The target is a MazF family transcriptional regulator from Pseudonardiales' namesake order, Pseudonocardiales.

Target sequence: MSTPAGRVQYGQVWVSRDEVMGPMNYLVVSSDAYNDAFGDRRIIAVEVDSRAVYEGTYREPIIDAGTAMLDRIVWVARSALQEQVAELHPHRHAAVAEQLRELIGN

Starting minibinder sequence: GAKAEADRAMRRFDEYFERRAREGKADRREDLLVLIALVRAYLKRQAGRPLTDADREVLAEFVN

Nothing here is measured in a lab: every structure and every effect is a computer prediction.

## Mutant 1: D31->S

Should the binder carry D31->S, its affinity for the target is predicted to hold steady. The starting design, our first baseline, cannot be placed reliably on the target, so D31 in its second helix has no contacts to compare. The serine rests against the target's W75, but that contact brings no clear advantage, and the edit is not kept.

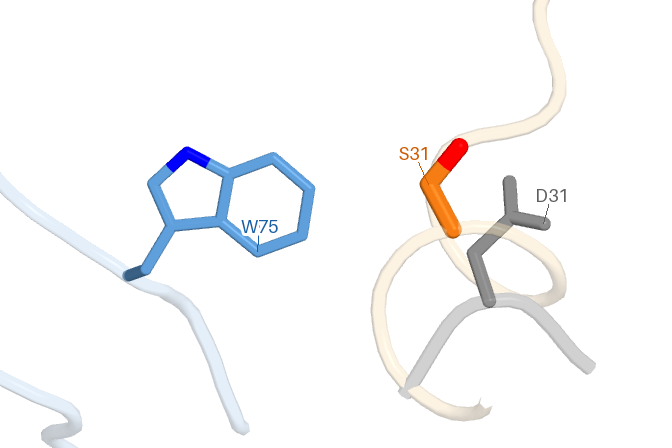
D31->S near the target's W75, with the old side chain in gray, the new one in orange and the target residue in blue. The close-ups each come from a single predicted structure, whose polar contacts are dashed; the discussion ignores those that don't recur across predictions.

## Mutant 2: R29->Y

Computationally, the binder carrying R29->Y binds comparably to the baseline. The edit trades a positive charge on helix 2 for an aromatic ring. The binder's placement is uncertain with either residue, so there are no contacts to interpret. The starting design remains the baseline.

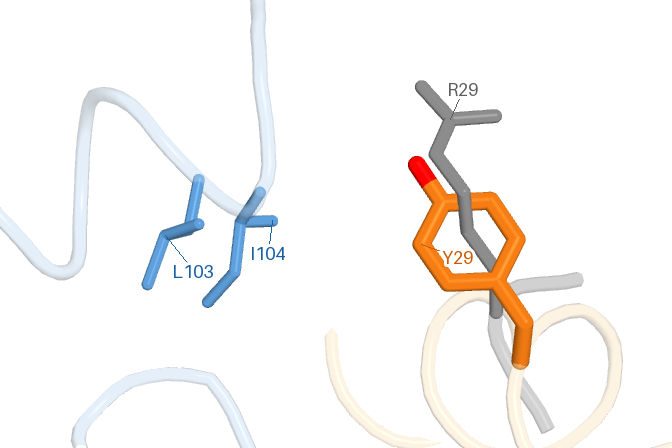
R29->Y, shown with the target's L103 and I104.

## Mutant 3: F17->L

Here's the takeaway for F17->L: predicted binding improves. The binder now takes up a well-defined position, with L17 on helix 1 lying against the target's W75. Leucine keeps the hydrophobic character of phenylalanine in a smaller, branched form, which may fit more easily against the broad tryptophan ring. This mutant becomes the baseline.

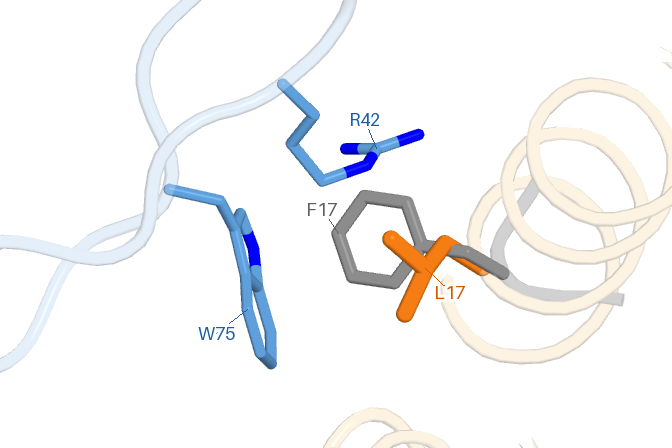
F17->L, shown with the target's R42 and W75.

## Mutant 4: K3->Y

The modelled interface with the target after K3->Y is plausibly less stable. In the baseline, K3 near the start of helix 1 forms a salt bridge with D40 in a target loop. Tyrosine removes the charge and adds a rigid ring, and the binder's placement becomes uncertain. Either change could be responsible. K3 stays.

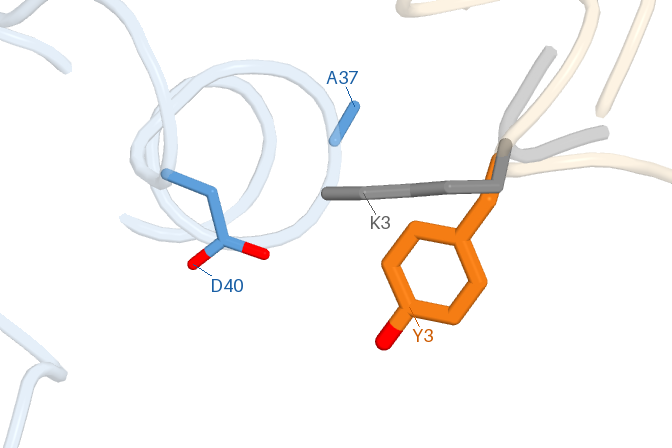
K3->Y, with the target's A37 and D40.

## Mutant 5: R29->E

What R29->E produces, where the target is concerned, is weaker predicted binding. The binder's R29 only grazes the target's I104, yet reversing its charge leaves the complex without a reliable arrangement. So faint a contact does not explain the loss. The baseline keeps its arginine.

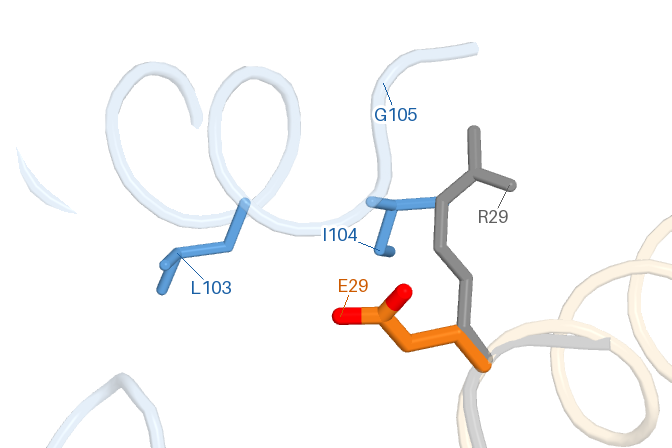
R29->E laid onto the earlier design's pose, with the target's L103, I104 and G105.

## Mutant 6: A6->L

Should the binder carry A6->L, its affinity for the target is expected to fall. A6 on helix 1 sits against F38 in a target helix, whereas the leucine mutant has no dependable placement. Alanine's methyl group probably fills the available space already, so a larger hydrophobic side chain crowds the ring. The edit is dropped.

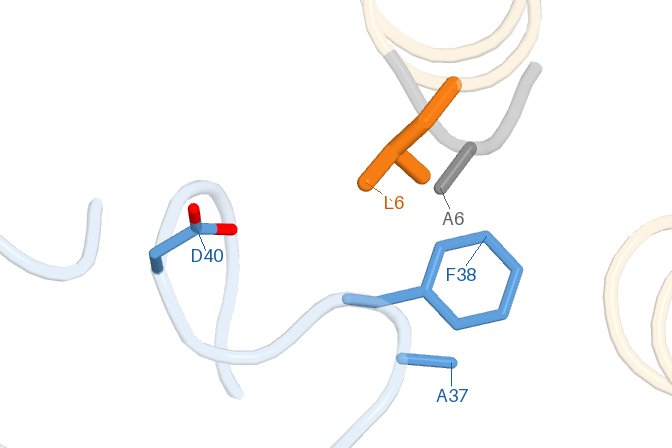
A6->L, with the target's A37, F38 and D40.

## Mutant 7: E15->A

Computationally, the binder carrying E15->A binds about as well as the baseline. Neither glutamate nor alanine at this helix 1 position makes a consistent contact with the target. Elsewhere, the salt bridge from the binder's K3 to the target's D40 disappears at no evident cost, which suggests that this pair is not essential in itself. The baseline is unchanged.

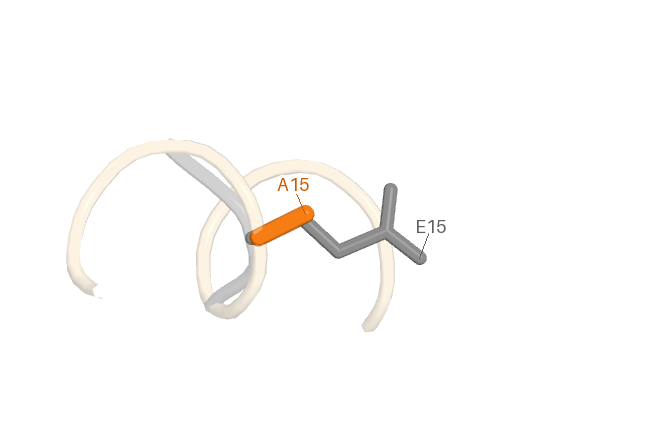
E15->A, with no target residue close enough to be drawn.

## Mutant 8: F13->W

Here's the takeaway for F13->W: predicted binding deteriorates sharply. F13 on helix 1 presses against the target's W75, one helical turn from the binder's L17. With tryptophan, no convincing arrangement of the complex remains. Both side chains are aromatic, so the site seems to demand a particular size and shape. F13 is retained.

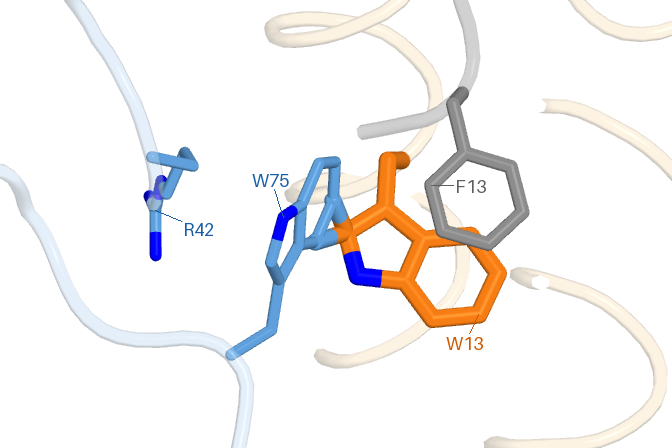
F13->W, with the target's R42 and W75.

## Mutant 9: Y42->Q

The interface with the target after Y42->Q is predicted to be far less stable. The binder's Y42, on helix 2, lies against the target's F38, and the glutamine mutant cannot be positioned with confidence. A flexible, polar amide is probably a poor substitute for the broad ring surface that tyrosine offers to phenylalanine. The edit is discarded.

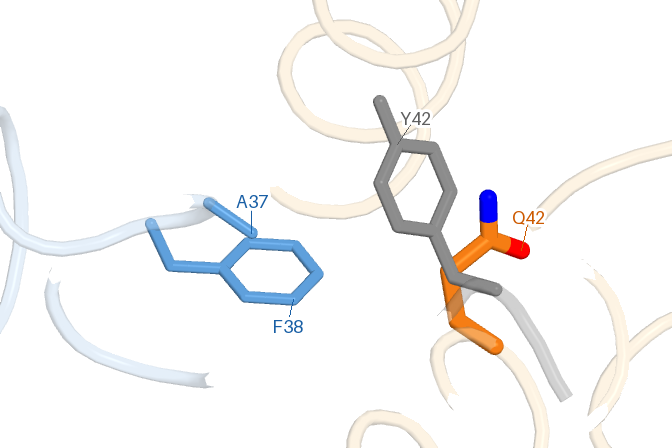
Y42->Q, with the target's A37 and F38.

## Mutant 10: Y42->R

What Y42->R produces is much weaker predicted binding to the target. The tyrosine's contact with the target's F38 again gives way to an uncertain placement. Arginine is long and ends in a flat group, but that group is charged. Together with the glutamine result, this points to a preference for an uncharged ring here, and the binder keeps Y42.

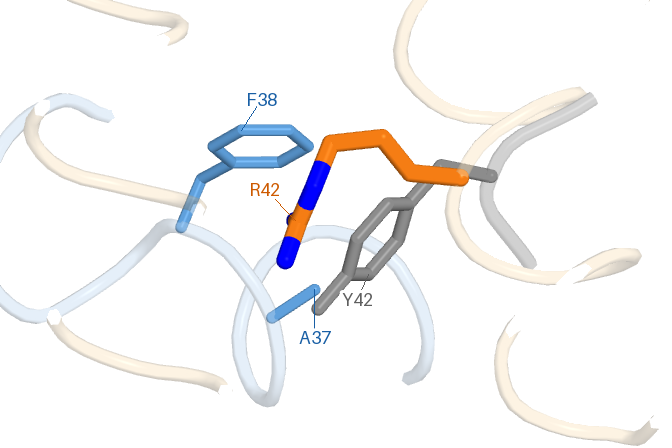
Y42->R, with the target's A37 and F38.

## Mutant 11: K3->F

Should the binder carry K3->F, its affinity for the target is predicted to drop. Phenylalanine cannot form lysine's salt bridge with the target's D40, and the binder loses its defined position, as it does with tyrosine. Since E15->A sheds the same bridge without penalty, the aromatic ring itself may be part of the trouble. K3 remains.

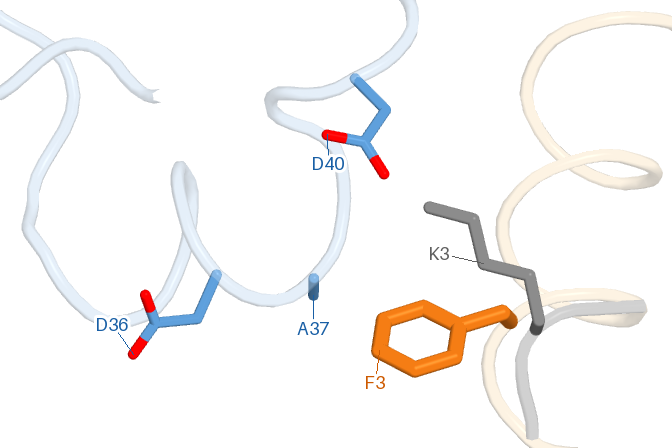
K3->F, with the target's D36, A37 and D40.

## Mutant 12: L17->Y

Computationally, the binder carrying L17->Y binds unfavorably compared with the baseline. Tyrosine touches the target's W75 just as leucine does, so the contact alone does not explain the difference. Leucine now outperforms two aromatic residues here, suggesting that a compact aliphatic side chain fits better. The baseline keeps L17.

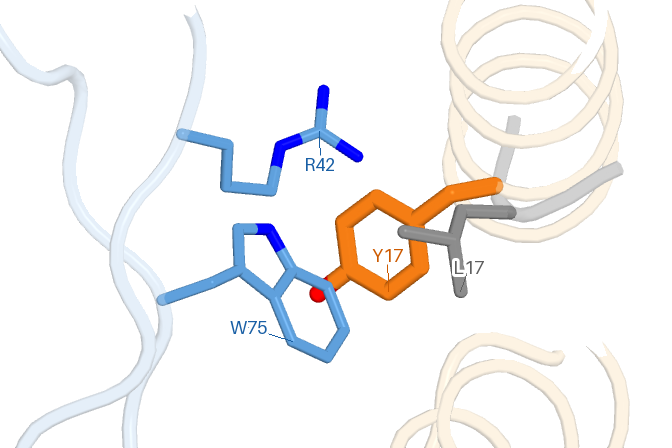
L17->Y, with the target's R42 and W75.

## Mutant 13: V39->L

Here's the takeaway for V39->L: computed binding deteriorates greatly. V39 on helix 2 nestles against Y34 and F38, two aromatic residues a turn apart on a target helix. Leucine adds just one carbon, yet the binder no longer settles reliably on the target. There is probably no room for its longer reach, and the edit is set aside.

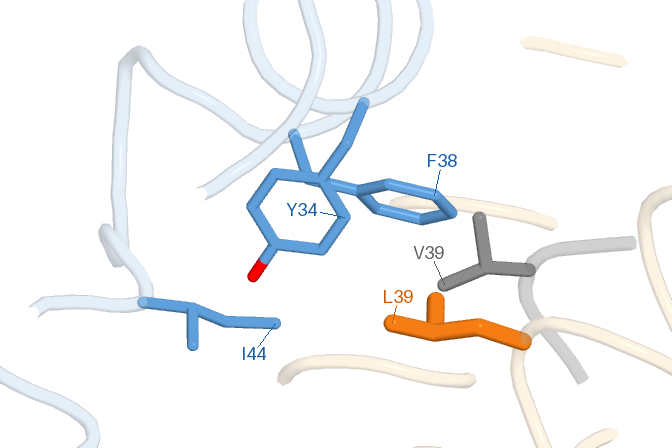
V39->L, with the target's Y34, F38 and I44.

## Mutant 14: R28->P

The modelled interface after R28->P is plausibly less stable than the baseline's. R28, early in helix 2, only brushes the target's I73 and W75, and with proline the binder's position becomes unclear. Proline restricts the backbone and lacks an amide hydrogen, so a disturbed helix may matter more than the loss of those light contacts. R28 stays.

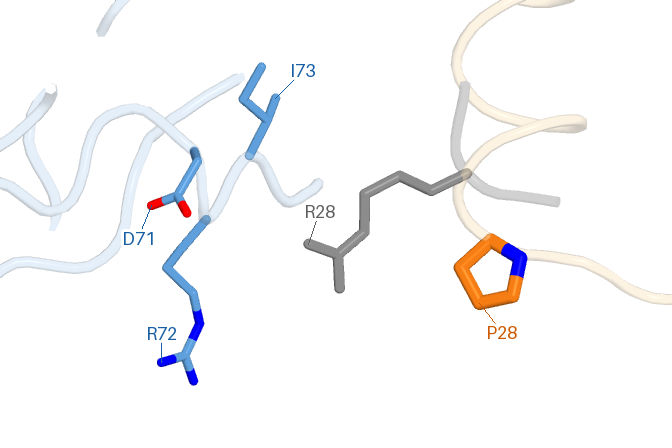
R28->P, with the target's D71, R72 and I73.

## Mutant 15: V39->G

What V39->G produces, where the target is concerned, is much tighter predicted binding. Valine sits firmly against the target's Y34 and F38, while glycine hardly reaches them. Its neighbors gain, however: the binder's Y42 now meets the target's A37, and the binder's L43 meets the target's Y34. A contact between the binder's L35 and the target's I44 is lost.

Glycine usually costs a helix some stability, but removing this side chain seems to let helix 2 settle closer to the target helix. That reading fits the whole order at this position, with glycine ahead of valine and valine ahead of leucine. V39->G joins F17->L in the baseline.

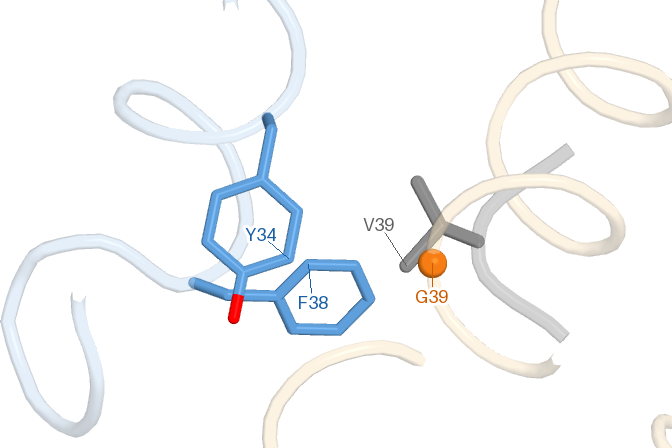
V39->G, with the target's Y34 and F38.

## Mutant 16: F13->L

Should the binder carry F13->L, its affinity for the target is expected to decline. In the current baseline, F13 lies against both R42 and W75 of the target, whereas leucine reaches only that arginine. The binder's L17 also loses the target's W75, and its I36 loses the target's I104. New contacts from the binder's A6 and L35 to the target's A37 and I44, respectively, apparently do not compensate. With larger and smaller replacements both faring worse, phenylalanine seems the closest fit, and it stays.

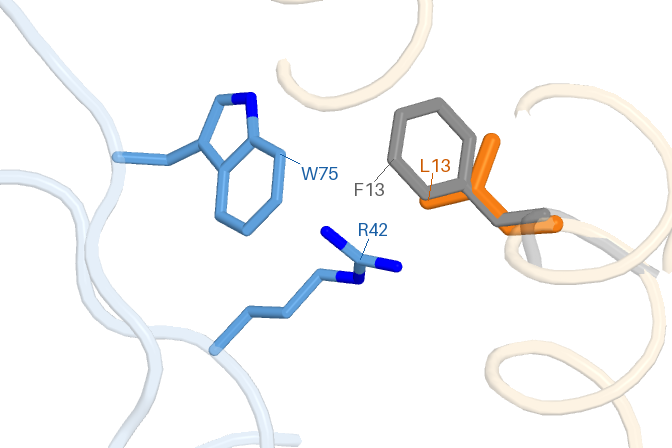
F13->L, with the target's R42 and W75.

## Mutant 17: R11->D

Computationally, the binder carrying R11->D binds favorably compared with the baseline. R11 on helix 1 makes only glancing contact with R41, another positive residue, in a target loop. Aspartate forms a salt bridge with that arginine. The binder's D7 also gains a salt bridge and a backbone hydrogen bond to the target's R41, while the binder's I36 loses touch with the target's I104. Turning a likely repulsion into an attraction probably accounts for the gain, and the edit enters the baseline.

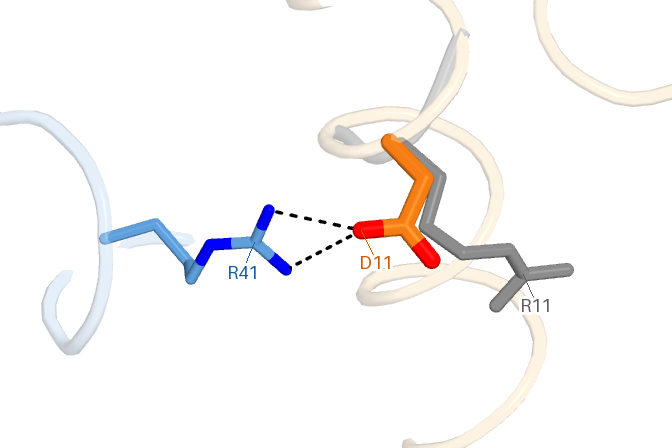
R11->D, with the target's R41.

## Mutant 18: Y42->R

Here's the takeaway for Y42->R on the updated baseline: predicted binding deteriorates severely. The binder's Y42 contacts both A37 and F38 of the target. This time the arginine mutant has a defined position and still touches F38, but it loses A37. The gains elsewhere evidently do not make the ring dispensable, and Y42 is kept.

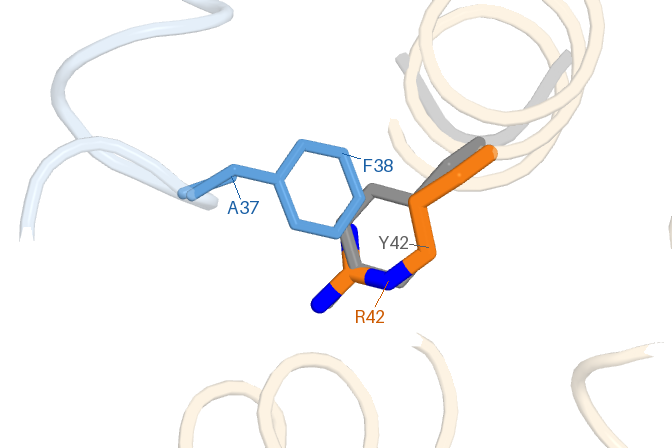
Y42->R, shown with the target's A37 and F38.

## The best design

The best design overall is mutant 17, which carries R11->D, F17->L and V39->G. It is predicted to bind far better than the starting design, and its interface is modelled with confidence.

Final sequence: GAKAEADRAMDRFDEYLERRAREGKADRREDLLVLIALGRAYLKRQAGRPLTDADREVLAEFVN

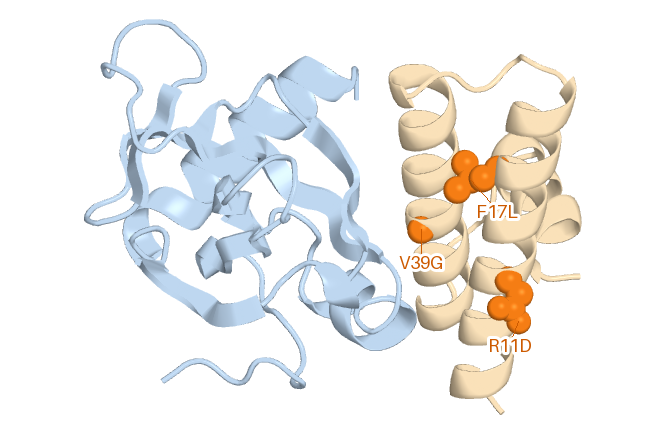
The whole final complex, with the target in pale blue, the binder in pale orange and the side chains that differ from the start as orange spheres.

## What this target wants from a binder

Around the target's W75 and R42, the predictions favor hydrophobic side chains of closely matched size. Leucine is preferred over phenylalanine or tyrosine at binder position 17, against W75. Phenylalanine is preferred over tryptophan or leucine at position 13, which in the final design rests on the target's R42. The binder's L32 covers the target's I73, V74 and W75, and its L35 meets the target's R42 and W75, although neither leucine is tested by an edit.

Along the target helix bearing Y34 and F38, the predictions favor small residues where space appears tight: glycine at binder position 39 and alanine at 6. Larger side chains pack alongside them, with the binder's Y42 on the target's A37 and F38. The binder's untested L43 lies on the target's A33 and Y34, and its M10, also untested, spans the target's F38, R41 and R42.

At the target's charged stretch from D40 to R42, the predictions favor complementary charges, with the clearest evidence for aspartate at binder position 11. The binder's D7, D11 and D14 pair with the target's R41, and D14 also with the target's R42, though D7 sits near the like charge of the target's D40. The binder's K3 pairs with that D40, and farther away the binder's R40 forms a hydrogen bond to the target's N106.

On the binder, the predictions argue against added bulk at 6 and 39, aromatic rings at 3 and 17, resizing F13, glutamine or arginine in place of Y42, proline at 28 and glutamate at 29.